Student: Here is the target, a VapC45 PIN like domain-containing protein from Pseudomonadota: MKFFFDNNLSKHLAHGNGELSTITPGVEQVIHLTDRFARDAPDLTWIGELAEDGPWYIISIDRFKKQHGAEREAIRRAGHTVFILDAQWSKHEFWLQGARLVRWWPQIVAYSALVSGGAYRVPWQHSPTAKLQAIGF

And here is the starting nanobody: EVQLVESGGGLVQPGGSLTLSCAASGFTIINSHMAWYRQAPGKKRELVAYILDDGETKYMKSVKGRFTISRDNAKNSVYLQMNSLRAEDTAVYYCAAASVRTGFTYWGQGTLVTVSS

Modelled complex:
Amino acid sequence: MKFFFDNNLSKHLAHGNGELSTITPGVEQVIHLTDRFARDAPDLTWIGELAEDGPWYIISIDRFKKQHGAEREAIRRAGHTVFILDAQWSKHEFWLQGARLVRWWPQIVAYSALVSGGAYRVPWQHSPTAKLQAIGF
Amino acid sequence: EVQLVESGGGLVQPGGSLTLSCAASGFTIINSHMAWYRQAPGKKRELVAYILDDGETKYMKSVKGRFTISRDNAKNSVYLQMNSLRAEDTAVYYCAAASVRTGFTYWGQGTLVTVSS
Repeated sequence: MKFFFDNNLSKHLAHGNGELSTITPGVEQVIHLTDRFARDAPDLTWIGELAEDGPWYIISIDRFKKQHGAEREAIRRAGHTVFILDAQWSKHEFWLQGARLVRWWPQIVAYSALVSGGAYRVPWQHSPTAKLQAIGF
Repeated sequence: EVQLVESGGGLVQPGGSLTLSCAASGFTIINSHMAWYRQAPGKKRELVAYILDDGETKYMKSVKGRFTISRDNAKNSVYLQMNSLRAEDTAVYYCAAASVRTGFTYWGQGTLVTVSS
């Protein structure tokens, strides 16, 4: 499984979580957008270019609603899976985001091991019984 | 030690039925997504069906309506009911568990299903 963090998340969250994931054989890569693209690369550009060596599991706060759904359609065609961190995530500072992402990460990885395609909401609130929620793309 | 042990494979005639079982030990499946995979000779391993920890199921197109995945959390077991078996269903069937607690995926050793006259 290959994971890609959108630019609306810190590269340090991506790289730190990538190091923690080295104990998980099914996780092949964890990268940040700036590892492969210019910081301001348009969403359609990197979604399309990731398809060449995809599929990817995308972590983002962006719901990809712009351009009349063209971004969502590009994600579907590429076979990417999207985990959308809900709006509450952006209201918290870096260290709280890091702690919460580590709590969610095993569930994100377990889901990714079986499911390909679609979009899923990652709530800010986490509990032992919390679930990822499928959303329309 | 985490283990998944498949059973119930064998030789069956076309149109016949088999029930595969997968018994888990060393963890509880209540915190796992469960799946059956199969691998035919000379082919890549393919997902047959999954059942999530919330009970949501999905099937590959060629088995939908013929196969049923189920879980029994109290028995720590997962099942694959296979009906209307065809020659192309011949494969080694593997049980897999993806733990929501650890992010780890565990695999069984496999059980052979042969569909032949």

Where do they meet?

Tutor: On the target's helical stretch from Pro106 to Leu114, along with Ile23, Thr24, Val115 and a loop carrying Lys131. Numbering is sequential along each chain. All structures and binding outcomes here are computed predictions, not measurements.

Student: In CDR2, Asp53 forms a salt bridge with target Lys131. Is D53Y worth making?

Tutor: Probably not; binding is predicted to fall. Tyr53 lies against target Thr129 and hydrogen-bonds to the backbone there and at Ala130, while binder Glu56 takes over the bridge. The ring may be too bulky beside this loop. The starting design remains our template, the best so far.

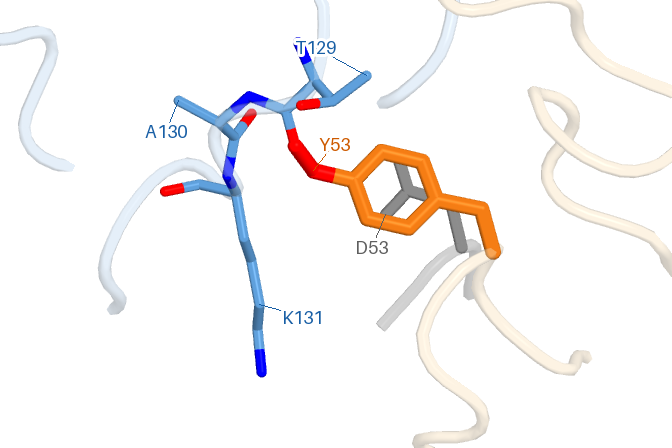
D53Y, with the old side chain gray, the new one orange, and target Thr129, Ala130 and Lys131 blue. The close-ups each come from a single predicted structure, whose polar contacts are dashed; some don't hold up in repeat predictions, and the text doesn't count them.

Student: Gly103 in CDR3 grazes target Thr24, Pro106, Val109 and Ala110. Tighter or looser after G103A?

Tutor: Looser, by prediction. The methyl presses against target Pro106 and Val109, and binder Asp53 loses its salt bridge. Space here seems scarce enough that even alanine shifts the fit.

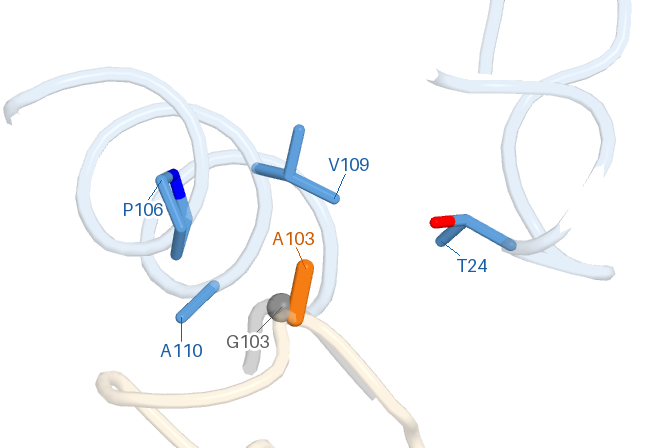
G103A beside target Thr24, Pro106, Val109 and Ala110.

Student: Thr105 in CDR3 just brushes target Ala113. Could you tell me whether T105N improves affinity?

Tutor: No, predicted affinity drops sharply, and the variant cannot be placed reliably on the target. So faint a contact doesn't explain that; perhaps threonine's branching supports the shape of CDR3.

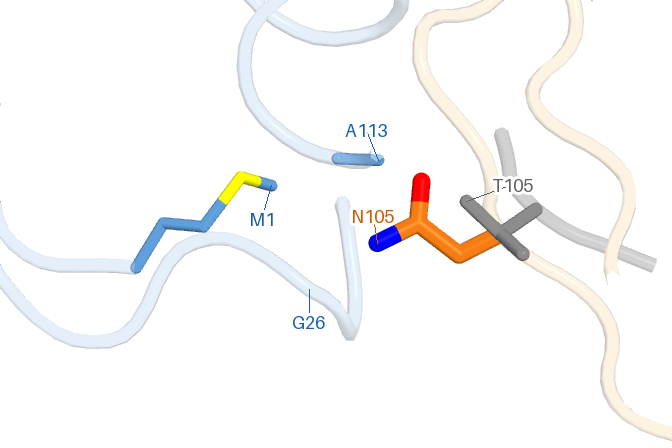
T105N beside target Met1, Gly26 and Ala113.

Student: Leu52 in CDR2 rests against target Tyr111. Is L52I worthwhile?

Tutor: Probably not; a large loss of binding is predicted, with no dependable bound arrangement. Isoleucine is similarly hydrophobic but branches nearer the backbone, which may spoil the fit against the ring.

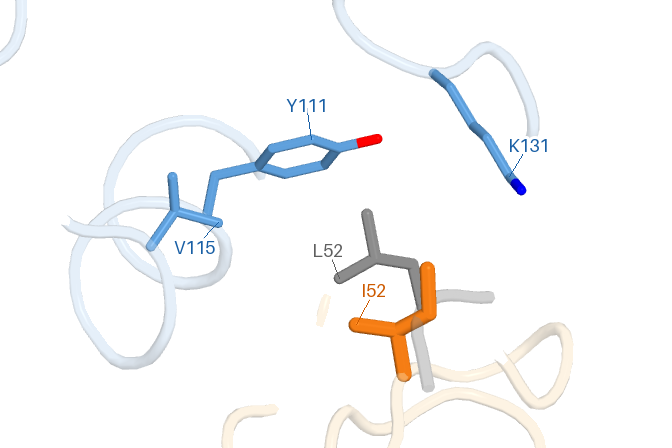
L52I beside target Tyr111, Val115 and Lys131.

Student: Tyr50 in CDR2 covers target Leu114 and Val115. Tighter or looser with Y50F?

Tutor: Much looser in the prediction, and the binder's position becomes uncertain. Only the hydroxyl is removed, so it apparently matters, though the contacts don't show why.

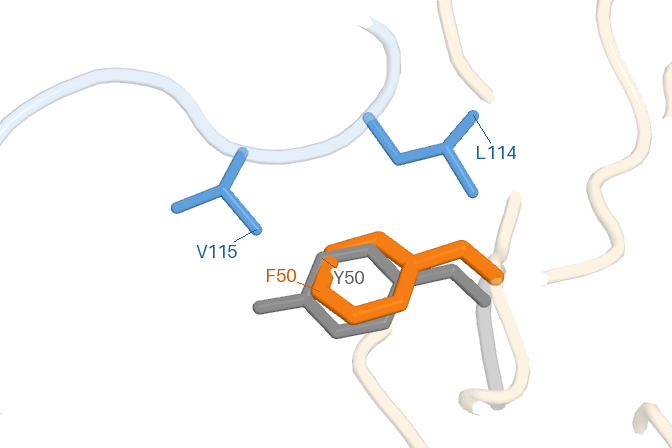
Y50F beside target Leu114 and Val115.

Student: Phe104 in CDR3 sits against target Ile23 and Thr24. Does F104Y improve affinity?

Tutor: No, computed affinity drops steeply. Tyr104 still meets target Thr24 but trades packing against Ile23 for a hydrogen bond to its backbone. That bond may not repay the cost of stripping water from the hydroxyl.

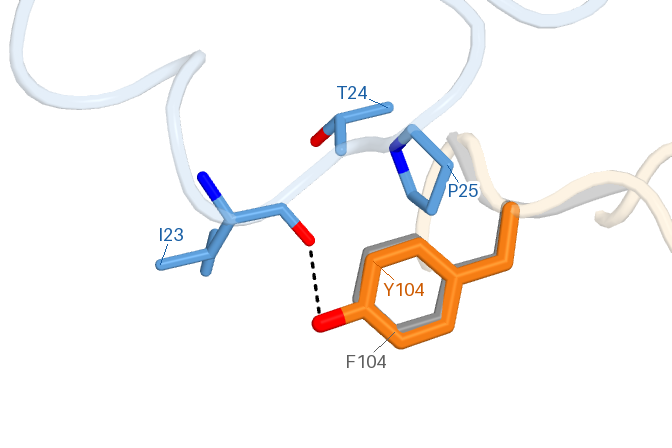
F104Y beside target Ile23, Thr24 and Pro25.

Student: Met34 in CDR1 scarcely reaches target Leu114. I'm considering M34Y. Worth it?

Tutor: Probably not; binding is expected to weaken. Tyr34 adds no real contact, and binder Tyr50 loses its packing against target Leu114. This position usually faces the nanobody's core, where a ring could displace neighbours.

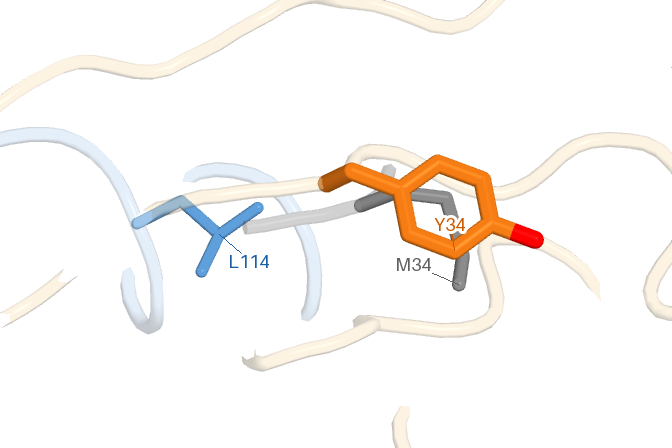
M34Y beside target Leu114.

Student: Back to binder Asp53 and its bridge to target Lys131. Tighter or looser after D53Q?

Tutor: Tighter, by prediction, so this variant becomes the template. Gln53 gives up the bridge and only skims target Pro128 and Thr129, so its contacts don't explain the gain. A flexible, neutral amide may suit this loop better than a charge or a bulky ring.

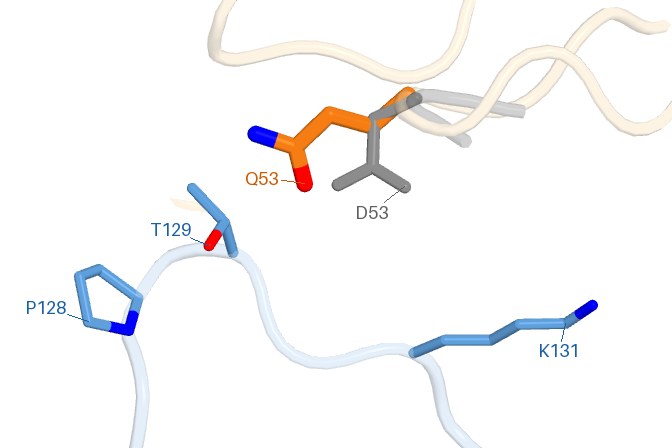
D53Q beside target Pro128, Thr129 and Lys131.

Student: Binder Gly103 lightly touches target Thr24, Pro106, Val109 and Ala110. Would G103V raise affinity?

Tutor: No, predicted affinity falls greatly, and no trustworthy placement emerges. Together with alanine, this suggests that CDR3 needs glycine's small size or backbone freedom here.

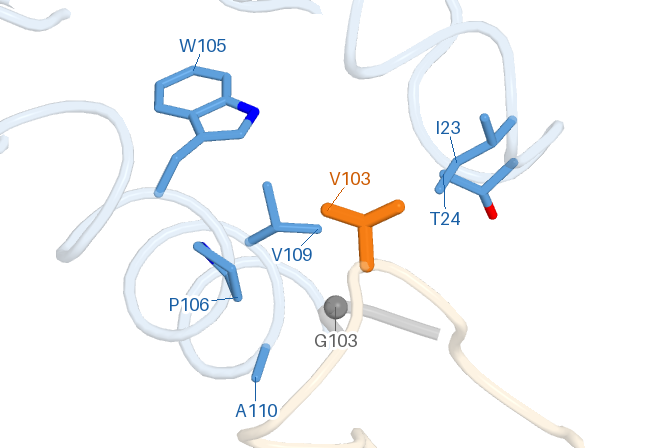
G103V beside target Ile23, Thr24, Trp105, Pro106, Val109 and Ala110.

Student: Is F104E worth trying, where the binder's ring meets target Ile23 and Thr24?

Tutor: Probably not; binding is predicted to fall sharply, leaving the complex uncertain. As with tyrosine, a polar group seems poorly matched to this largely nonpolar patch.

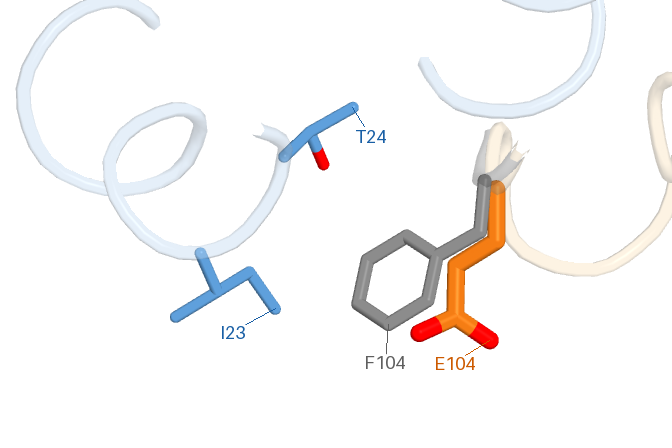
F104E beside target Ile23 and Thr24.

Student: In this template, His33 of CDR1 lies against target Ala110 and Leu114. Tighter or looser after H33I?

Tutor: Neither, really, in the prediction, so the template keeps histidine. Ile33 holds both contacts and adds target Tyr111. Binder Leu52 gains target Lys131, binder Ala98 gains target Leu114, and binder Gln53 hydrogen-bonds to the target backbone at Thr129. However, binder Tyr37 loses its hydrogen bond to the backbone of target Ala113, and binder Tyr50 and Phe104 lose packing against target Leu114 and Ile23, respectively. These shifts plausibly cancel.

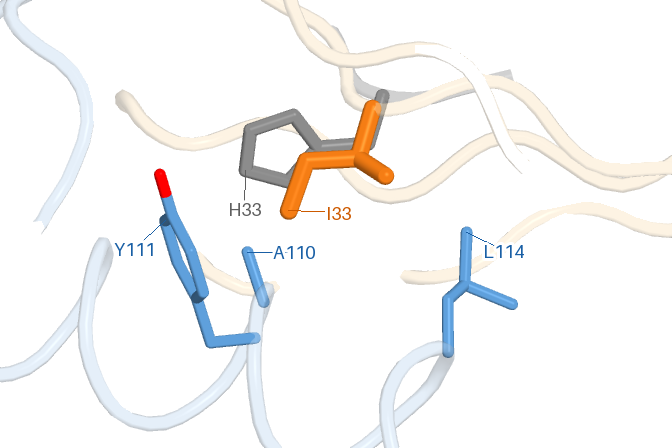
H33I beside target Ala110, Tyr111 and Leu114.

Student: Binder Met34 has only that glancing contact with target Leu114. Can you tell me whether M34F improves affinity?

Tutor: No, modelled affinity drops a long way. Phe34 hardly reaches target Leu114 either, and binder Tyr37 loses its hold on that leucine. Both aromatic replacements may distort the binding face from beneath.

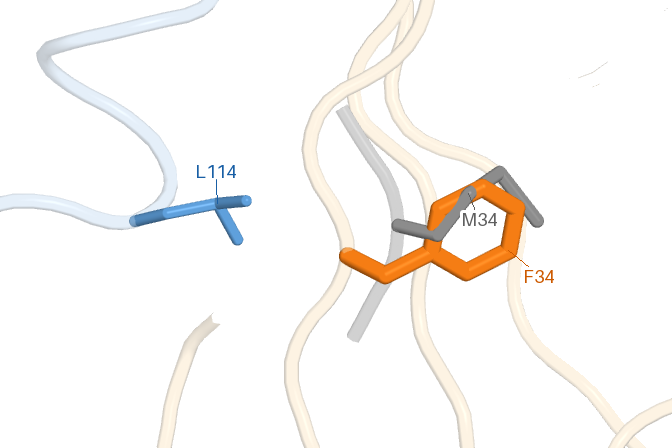
M34F beside target Leu114.

Student: Ser99 in CDR3 brushes target Pro106 and Ala110. Is S99K worth it?

Tutor: Probably not; a large fall in binding is predicted, with no reliable docking position. Those light contacts offer little explanation, though a long, charged side chain might upset the loop's shape.

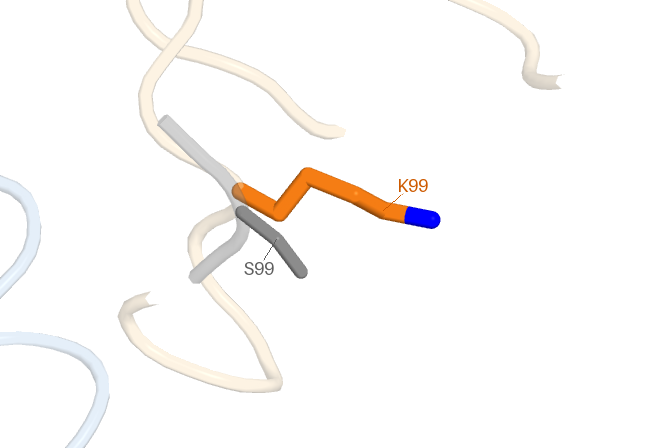
S99K, with no target residue near enough to draw.

Student: Arg101 in CDR3 grazes target Pro106. Tighter or looser after R101M?

Tutor: Tighter binding is predicted, and R101M joins D53Q in the template. Met101 lightly touches target Pro106 and Pro128. An uncharged, hydrophobic chain may suit those prolines better, although such slight contacts make that tentative.

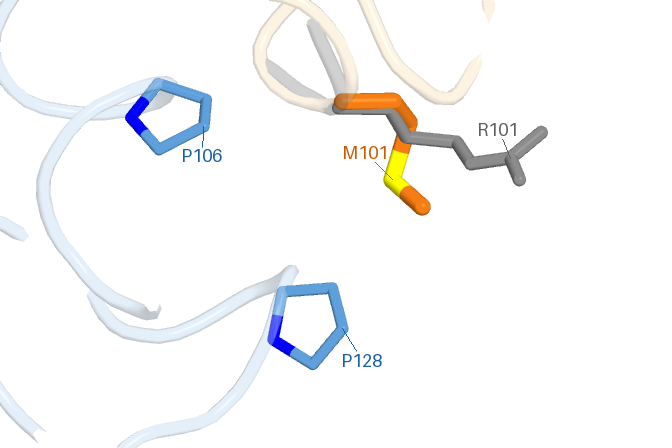
R101M beside target Pro106 and Pro128.

Student: Val100 in CDR3 leans on target Gln107. Does V100I improve affinity?

Tutor: No, expected affinity drops, even though Ile100 keeps that contact and adds target Ala110. The extra carbon may crowd the loop against the helix.

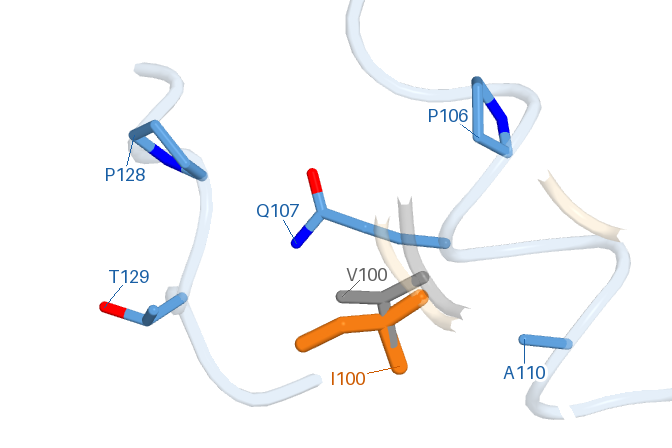
V100I beside target Pro106, Gln107, Ala110, Pro128 and Thr129.

Student: Binder His33 now nestles against target Ala110, Tyr111 and Leu114. Tighter or looser with H33G?

Tutor: Far looser, by prediction. Gly33 only skims target Leu114, and binder Ala35 and Tyr37 also lose their packing against it. Since isoleucine is tolerated, this position probably needs bulk more than histidine's particular chemistry.

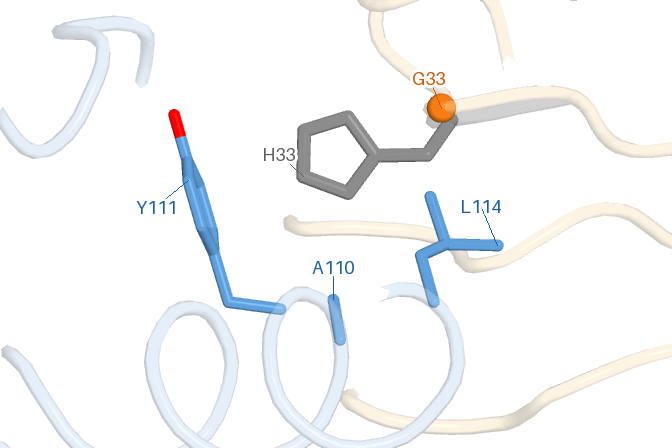
H33G beside target Ala110, Tyr111 and Leu114.

Student: Which design comes out best overall?

Tutor: D53Q/R101M, predicted to bind far better than the start. Its interface is modelled with confidence, and binder Asp54 now supplies the salt bridge to target Lys131. Its sequence is: EVQLVESGGGLVQPGGSLTLSCAASGFTIINSHMAWYRQAPGKKRELVAYILQDGETKYMKSVKGRFTISRDNAKNSVYLQMNSLRAEDTAVYYCAAASVMTGFTYWGQGTLVTVSS

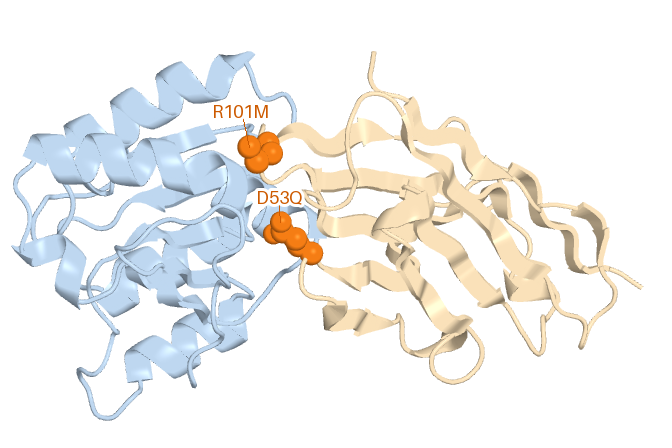
The whole D53Q/R101M complex, with the target pale blue, the binder pale orange and the replaced side chains as orange spheres.

Student: So what does this target want from a binder?

Tutor: The predictions favor a snug, mostly nonpolar surface around target Leu114, made by binder His33, Ala35, Tyr50, Ala98 and framework Tyr37. Around it, binder Leu52 meets target Tyr111, binder Val100 meets target Gln107, and binder Phe104 covers target Ile23 and Thr24.

On the binder, they favor a space-filling side chain at 33, tyrosine with its hydroxyl at 50, leucine's shape at 52, compact valine at 100 and a nonpolar ring at 104. The predicted gains lie at the rim, where neutral Gln53 and Met101 replace charged residues.

They disfavor rings at 34 or 53, side chains at 103, lysine for Ser99 and asparagine for Thr105. Even conservative replacements can be costly here, and an added contact need not mean better predicted binding.